The starting design was an 82-residue minibinder set against an antibiotic biosynthesis monooxygenase from Flavobacteriia.

Target sequence: MTKKATIVEMVLFKINDGISQEKAENQMSELNEFISKQDGFISRKTSVSEDGQFLDLVFWTDLESATIASEKAMENPKTLKAFEVIDERTMTFKHFSIFNEIQE

Starting binder: SNVKVEKVEAERKGDIYILRIAARANGVRITFRVEVSAKTFRVLALEVLERKPIEEGGKGPSVAAIFQVAVEQARLLKKKEQ

Here is the predicted structure of the unmutated complex.
Amino acid sequence: MTKKATIVEMVLFKINDGISQEKAENQMSELNEFISKQDGFISRKTSVSEDGQFLDLVFWTDLESATIASEKAMENPKTLKAFEVIDERTMTFKHFSIFNEIQE
Amino acid sequence: SNVKVEKVEAERKGDIYILRIAARANGVRITFRVEVSAKTFRVLALEVLERKPIEEGGKGPSVAAIFQVAVEQARLLKKKEQ
């Protein structure tokens, strides 16, 4: 495997009232089918804190690939369905340039 | 989507439009900061700065609506530069 990540896409959010954490986790996991098919995709890690803060990290080869994927996600019915769990008032979306990496 | 933009404050830093947008949608008044590429008109960053309920139980705008509004406002700024 020779592809290398240079960009981390980050989404922080809390879920809408009335949605169980288990349901939200399942809905967010369903995004894997869409995301794994995007050009430039490397890997994805989704997590949640004890107080219910979700953190979705997606690793990309480059910023252009990441932003094309985001644009497509806003037009895809399955991804839009998953986004319904997100309390948009709590959301932060941002890209970070990777400057250091260590692997074990 | 039914997002009504109330105010836009904008600046340009290189090839990035930095927008602070105040809007109302679906029972919520929301202010968010967004960065949009002036080259591709794709969203690079978004952060909710403030939110105020207008109606009890208001859910605010969808994620897609927020992205759409951000891009629309950035494109309007590009037009004004011409």
């Amino acid at each position: 495997m020779t592809k290398k990540a240079t960009i981390v896409e980050m989404v922080l959010f809390k879920i809408n009232d009335g949605i169980s954490q288990e349901k939200a986790e399942n809905q967010m996991s369903e995004l894997n089918e869409f995301i794994s098919k995007q050009d430039g995709f490397i890997s994805r890690k989704t997590s949640v804190s004890e107080d219910g803060q979700f953190l979705d990290l997606v690793f990309w080869t480059d910023l252009e690939s990441a932003t094309i994927a985001s644009e497509k996600a806003m037009e895809n019915p399955k991804t839009l369905k998953a986004f319904e769990v997100i309390d948009e008032r709590t959301m932060t979306f941002k890209h970070f340039s990777i400057f250091n990496e260590i692997q074990e | 989507s039914n997002v009504k933009v109330e105010k836009v404050e904008a600046e340009r830093k290189g090839d990035i439009y930095i927008l602070r947008i105040a809007a109302r949608a679906n029972g919520v008044r929301i202010t968010f900061r967004v960065e949009v590429s002036a080259k591709t008109f794709r969203v690079l960053a978004l952060e909710v700065l403030e939110r105020k309920p207008i109606e009890e139980g208001g859910k605010g705008p969808s994620v897609a609506a927020i992205f759409q509004v951000a891009v629309e406002q950035a494109r309007l700024l590009k037009k004004k530069e011409q």

The binder's fourth strand lay along a target strand, with backbone hydrogen bonds from L44 to target H95 and from L46 to target F93. From the binder's helix, V63 and F67 reached into a hydrophobic patch that included target M74, F83, M91 and F93. Binder R42 lay on a target helix, and R51 sat by target R89.

Nothing was assayed: all structures and effects on binding are a model's predictions. Each step altered the template, meaning the best design so far, which was replaced only when a variant improved on it.

## Step 1: R42E, A45P, R51K

R42 had rested on target T67 and I68 and formed a salt bridge with E71. A45 had touched target K94, and R51 had hydrogen-bonded to the backbone of target R89. If tested, this variant should come out far behind the template. No reliable binding pose emerged. Glutamate could repel target E71, and proline could distort the pairing strand, but the effects cannot be separated.

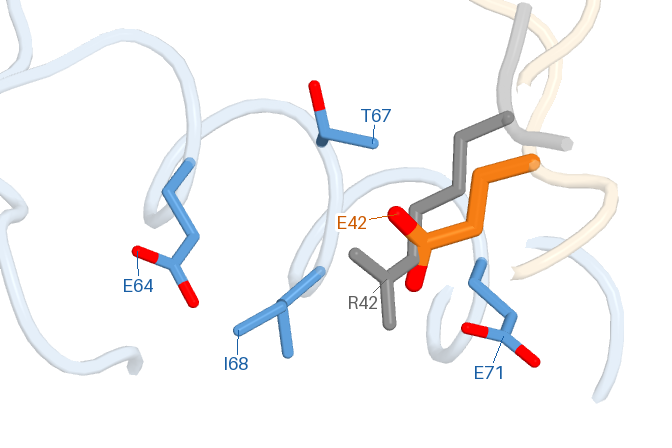
R42E beside target E64, T67, I68 and E71, with the old side chain gray, the new one orange and target residues blue. Only one of the repeated predictions is pictured each time, with dashes for its possible hydrogen bonds; the text goes by what most predictions agree on, which may be fewer bonds.

## Step 2: L46A, L76R

L46 had bonded to target F93 through its backbone, while L76, in the helix, had no lasting target contact. The variant was expected to bind on par with the template, so it was set aside. A46 kept the backbone bond and touched F93, suggesting that the pairing did not need a large side chain.

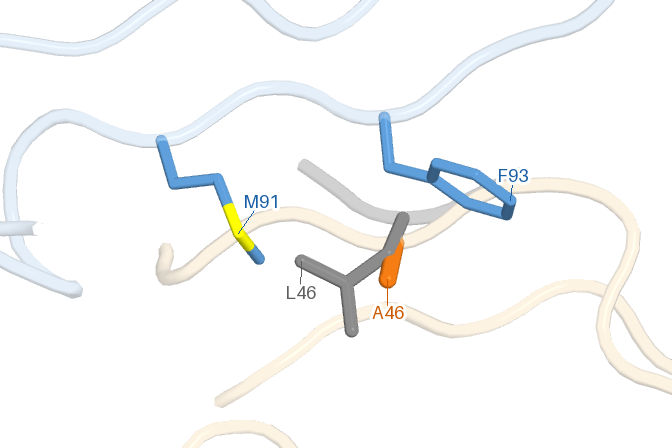
L46A near target M91 and F93.

## Step 3: L46K, F67L

L46 had paired with target F93, and F67 had packed against target M74 and F93. Together the changes were predicted to be highly detrimental to binding. The binder shifted, K46 bonded to the backbone of target E88 and M91, and L67 made no stable contact. Losing the ring, or putting a charge beside the hydrophobic patch, may have unseated it.

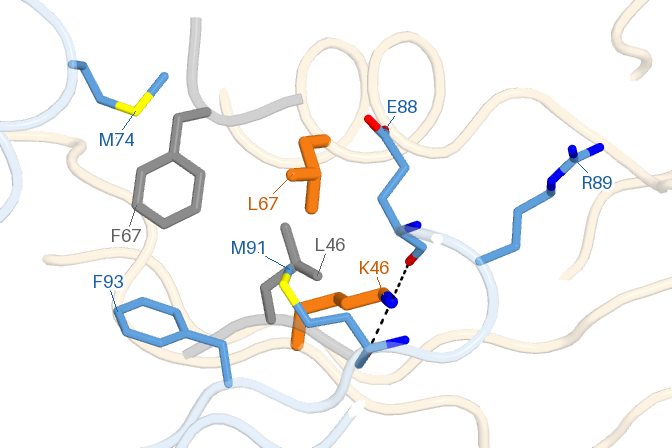
L46K and F67L with target M74, E88, R89, M91 and F93.

## Step 4: P61S, V63F

P61, in the loop before the helix, had grazed target E88, and V63 had nestled among target M74, F83, I86 and M91. These changes in the binding region were predicted to disfavor binding strongly. S61 met target F83, while F63 reached E88 but lost M74. The ring may have been too bulky, though removing proline could also have loosened the loop.

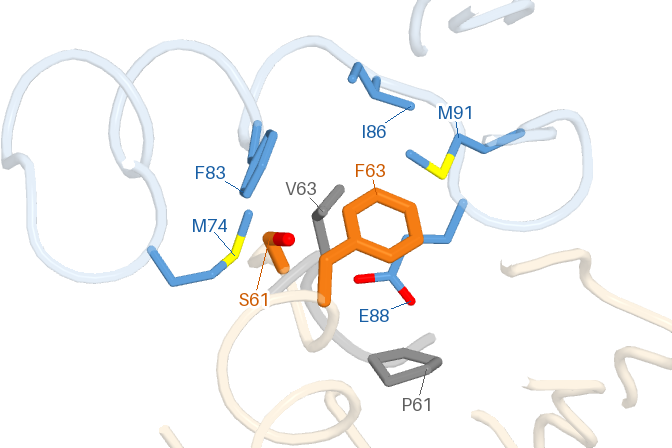
V63F and P61S with target M74, F83, I86, E88 and M91.

## Step 5: R51H, V63L

R51 had bonded to target R89's backbone while holding its own positive charge close to that arginine. V63 had occupied the hydrophobic patch. In this variant, the binder's predicted hold on the target was stronger, and it became the template.

H51 lay against target R89 without the hydrogen bond or the like-charge pairing. L63 retained target M74, F83 and M91, and binder A64 now met M74 too. Relief of repulsion and a fuller hydrophobic fit are both plausible causes.

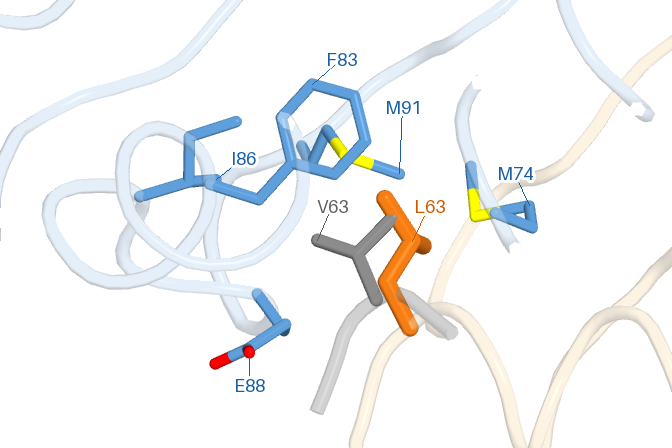
V63L among target M74, F83, I86, E88 and M91.

## Step 6: R42F, A45L

R42 had bridged to target E71, and A45 had only brushed target F93 and K94. In a test, this pair should fall well behind the template. The model could not place the variant with confidence. Phenylalanine offers E71 no polar partner, and leucine may have crowded the strand pairing.

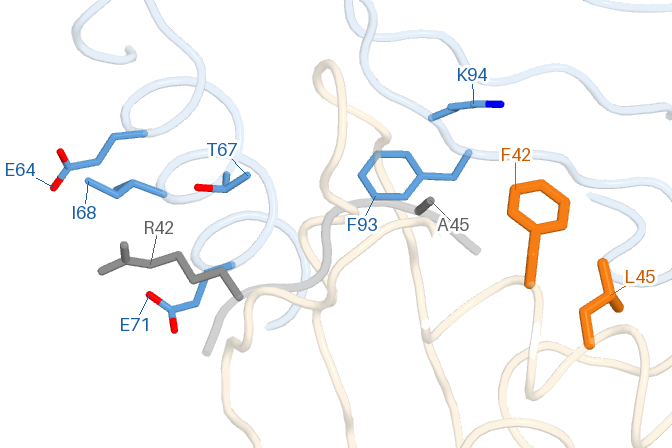
R42F and A45L, laid onto the earlier design's pose, with target E64, T67, I68, E71, F93 and K94.

## Step 7: R42I, A45F, H51W

R42 had lain on the target helix, A45 near target K94 and H51 against target R89. This variant was expected to bind much more weakly than the template. I42 lost the salt bridge and target I68, while F45 touched K94 and W51 spread across E88 and R89. Setting hydrophobic groups against charged residues was probably a poor trade.

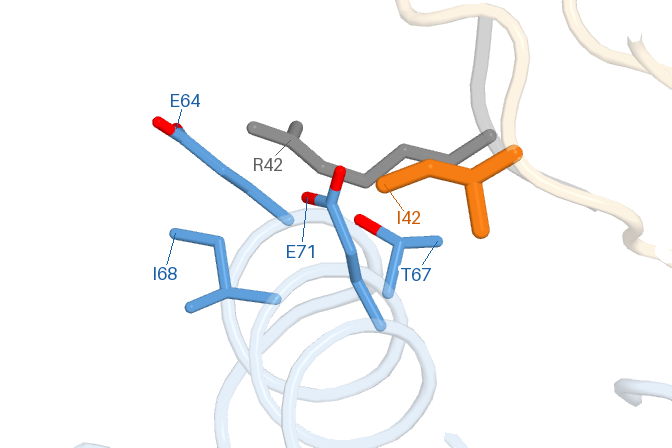
R42I beside target E64, T67, I68 and E71.

## Step 8: A45V, A64M

A45 had skimmed target F93 and K94, and A64 had touched target M74. Relative to the template, the pair was modelled as detrimental to binding. V45 added no contact, and M64 met target L80 instead of M74. One or both positions may have had little room to spare.

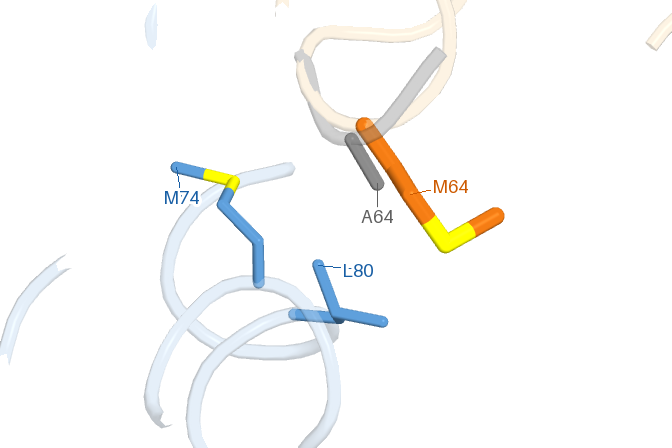
A64M near target M74 and L80.

## Step 9: E56P, L63V

E56, in a loop, had made no persistent target contact, whereas L63 had packed against target M74, F83 and M91. The expected influence on binding was neutral, and the template stayed. V63 kept M74 and M91 but lost F83. That valine could return so cheaply hints that H51 mattered in step 5, although the accompanying proline clouds the comparison.

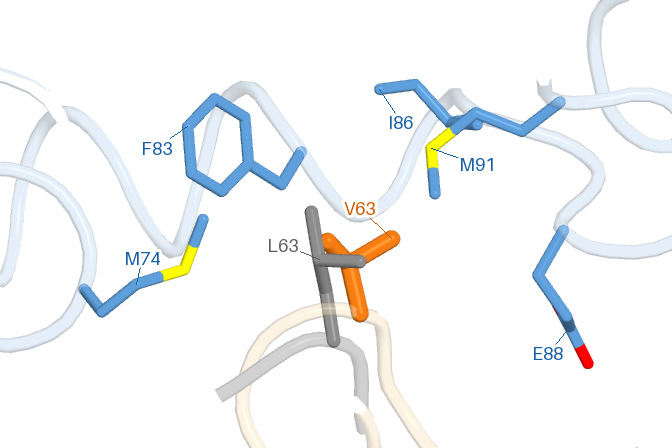
L63V among target M74, F83, I86, E88 and M91.

## Step 10: R42S, L46I, F67W

R42 had formed the salt bridge with target E71, L46 had paired with and touched target F93, and F67 had covered target M74 and F93. The variant's modelled hold on the target was essentially unchanged, and it was not adopted.

S42 hydrogen-bonded to target E71, I46 added target M91, and W67 added target S70. A hydrogen bond may be able to stand in for the salt bridge, or extra packing may have offset its loss.

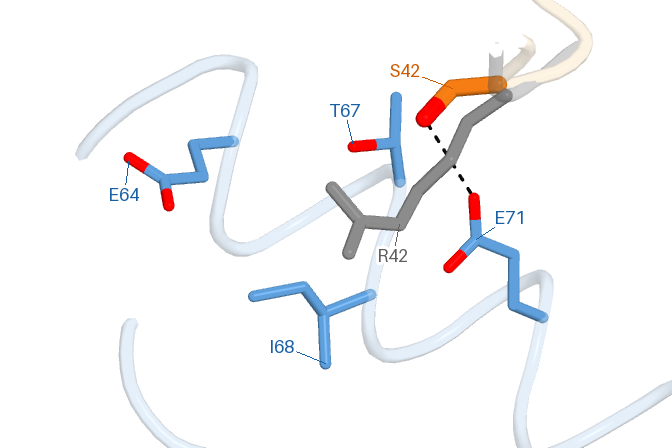
R42S beside target E64, T67, I68 and E71.

## Step 11: V28S, F32Y, L46I

V28 and F32, on the third strand, had no regular contact with the target, and L46 had lain against target F93. If tested, this combination should come out ahead of the template, and it took over that role.

I46 packed on target M91 as well as F93, keeping the backbone bond. New backbone hydrogen bonds ran from binder G58 to target R89 and from binder L63 to target E88. Isoleucine suits strands and may have improved the fit, but it had brought no net gain in step 10. S28 and Y32 remained off the interface and could have acted through the fold.

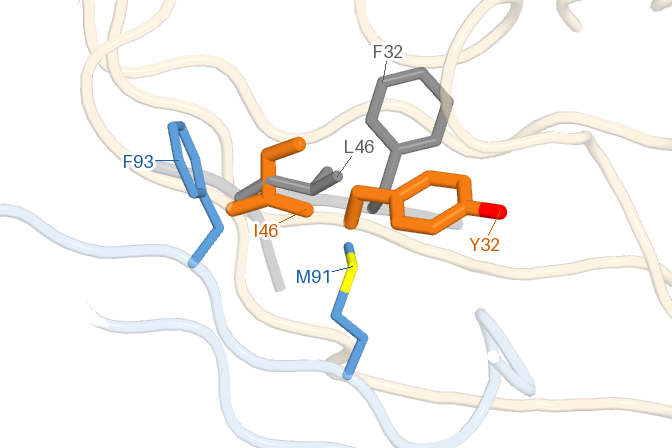
L46I and F32Y, shown with target M91 and F93.

## Step 12: I21L, A45S

I21, on the second strand, had no sustained target contact, and A45 had rested on target K94. This variant was predicted to bind about as well as the template, which was retained. S45 kept the K94 contact, probably because serine is nearly as small as alanine.

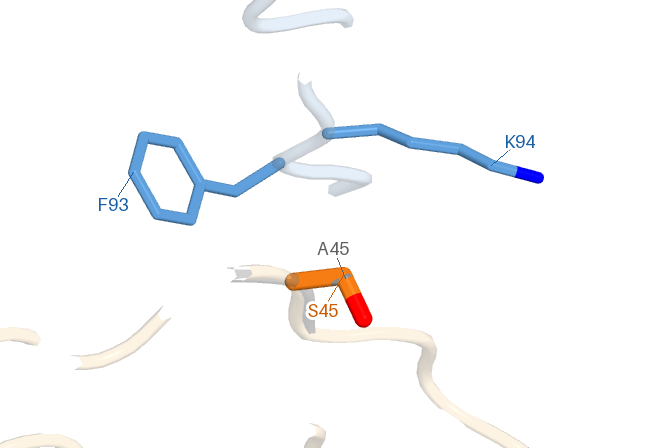
A45S near target F93 and K94.

## Step 13: V48D, S62H, F67K

V48 had leaned on target R89, S62 had grazed target E88, and F67 had packed against target S70, M74 and F93. The set was expected to be severely detrimental to binding. No dependable pose was found. Lysine in the hydrophobic patch is a natural suspect, though aspartate, which suits strands poorly, may have contributed.

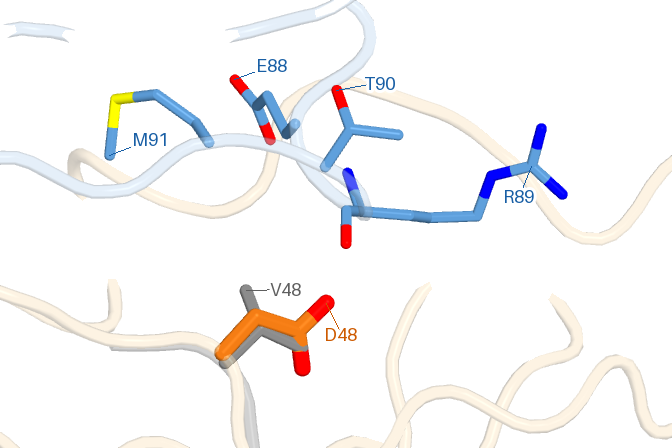
V48D near target E88, R89, T90 and M91.

## Step 14: I21L, S62T, K80A

Of these residues, only S62 had reached the target, lightly touching E88. The changes were predicted to have a neutral influence on binding and were not kept. T62 made the same faint contact, while L21 and A80 stayed clear, so the interface had little reason to respond.

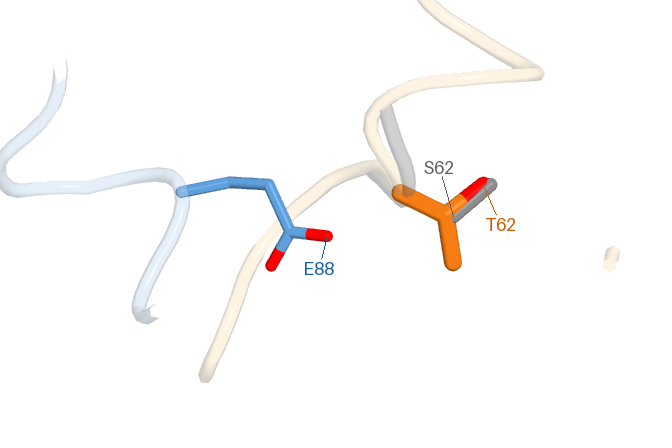
S62T beside target E88.

## Step 15: R12K, A45S, K59R

R12, on the first strand, had no settled target contact, A45 had touched target K94, and K59, in the loop, had brushed target N16 and R89. The computed hold on the target was unchanged, as was the template. R59 packed on N16, bonded to target I86's backbone and formed a salt bridge with target E88. Such bonds may earn little when they must compete with water.

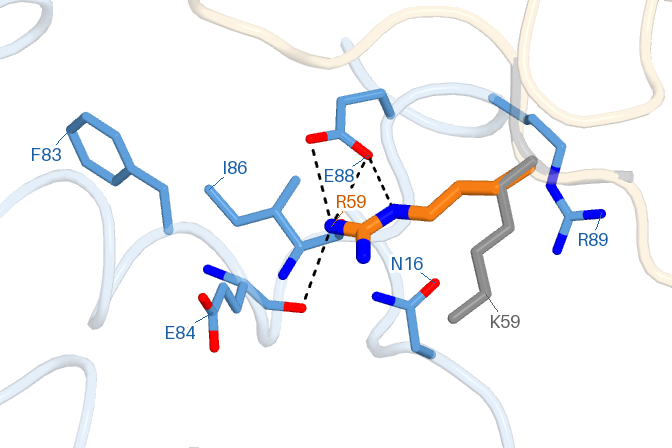
R59, from K59R, with target N16, F83, E84, I86, E88 and R89.

## Step 16: I46L, P61I, A64V

I46 had packed against target M91 and F93, P61 had skimmed target E88, and A64 had touched target M74. Put to a test, this variant should trail the template. L46 lost M91, and binder L63 lost its backbone bond to E88, while I61 and V64 gained no partners. The result fits a preference for isoleucine at 46, but equally one for proline at 61 or alanine at 64.

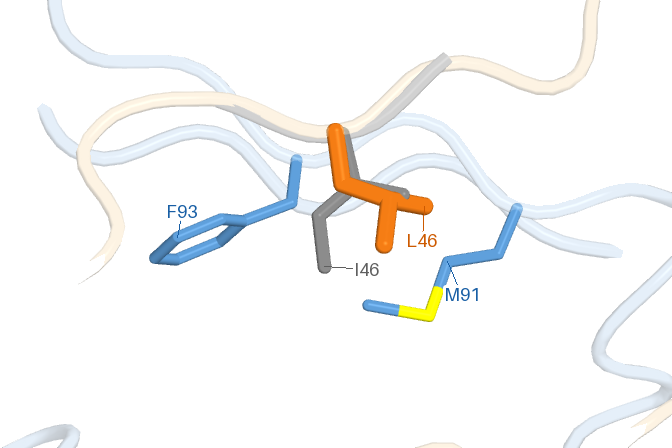
I46L near target M91 and F93.

## Step 17: R42L, I46M

R42 had bridged to target E71, and I46 had spanned target M91 and F93. The variant was predicted to show far weaker binding than the template. L42 still touched target T67, I68 and E71 but made no salt bridge, and M46 lost its packing on F93. Leaving E71 without a polar partner again seems costly, though methionine may share the blame.

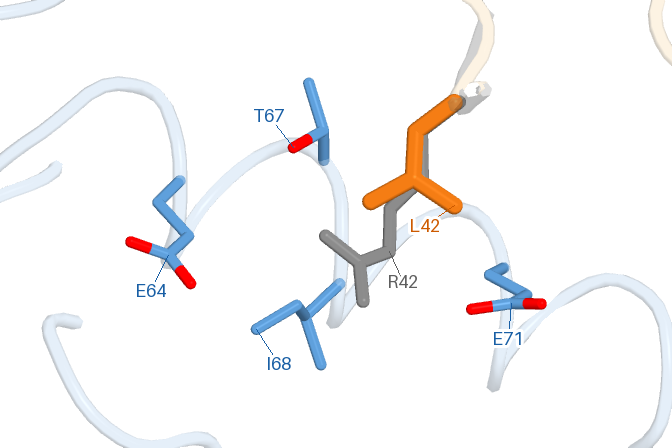
R42L beside target E64, T67, I68 and E71.

## Step 18: K59R, V71T, L76R

K59 had lightly touched target N16 and R89, while V71 and L76, in the helix, had no consistent target contact. These changes were modelled as neutral for binding, and the template stood. R59 again met N16 and bridged to target E88, but binder L63 stopped packing on E88, so one contact may simply have replaced another.

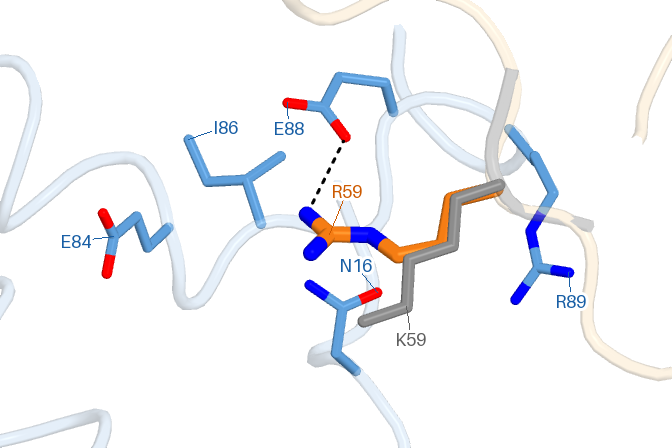
K59R with target N16, E84, I86, E88 and R89.

## What the target wants

The best design came from step 11. It carried V28S, F32Y, L46I, R51H and V63L, and was predicted to bind better than the start, with a confidently modelled interface.

Final binder: SNVKVEKVEAERKGDIYILRIAARANGSRITYRVEVSAKTFRVLAIEVLEHKPIEEGGKGPSLAAIFQVAVEQARLLKKKEQ

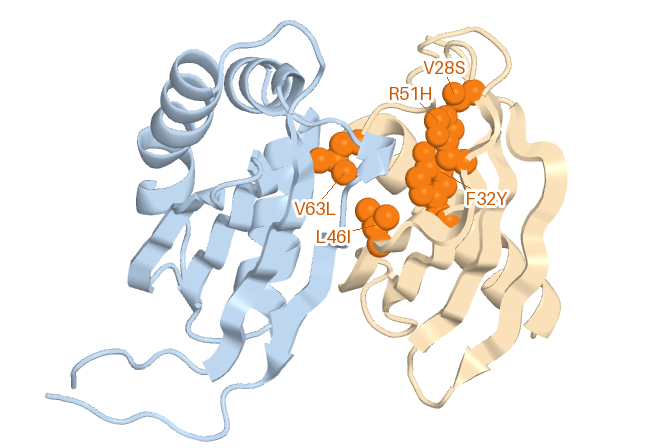
The final complex, with the target pale blue, the binder pale orange and side chains that differ from the start as orange spheres.

Because changes always came in groups, each preference is an inference. The predictions favor an intact strand pairing, from binder 44 and 46 to target H95 and F93, with isoleucine at 46 reaching target M91. Alanine was tolerated there, whereas lysine and methionine appeared in large losses. Position 45 seems to need a small residue, alanine or serine, rather than proline or anything bulkier.

Against the hydrophobic patch, they favor leucine or valine at binder 63 over phenylalanine, alanine at 64, and an aromatic ring at 67 over leucine or lysine. In the preceding loop, both variants that replaced P61 fared worse, and extra polar contacts from 59 brought no predicted gain.

At the edges, they favor a hydrogen-bond donor at binder 42 for target E71, with arginine retained and serine tolerated. Hydrophobic or acidic residues there always accompanied large predicted losses. Beside target R89, they favor valine at binder 48 and histidine at 51, which packs against that arginine without adding a full positive charge.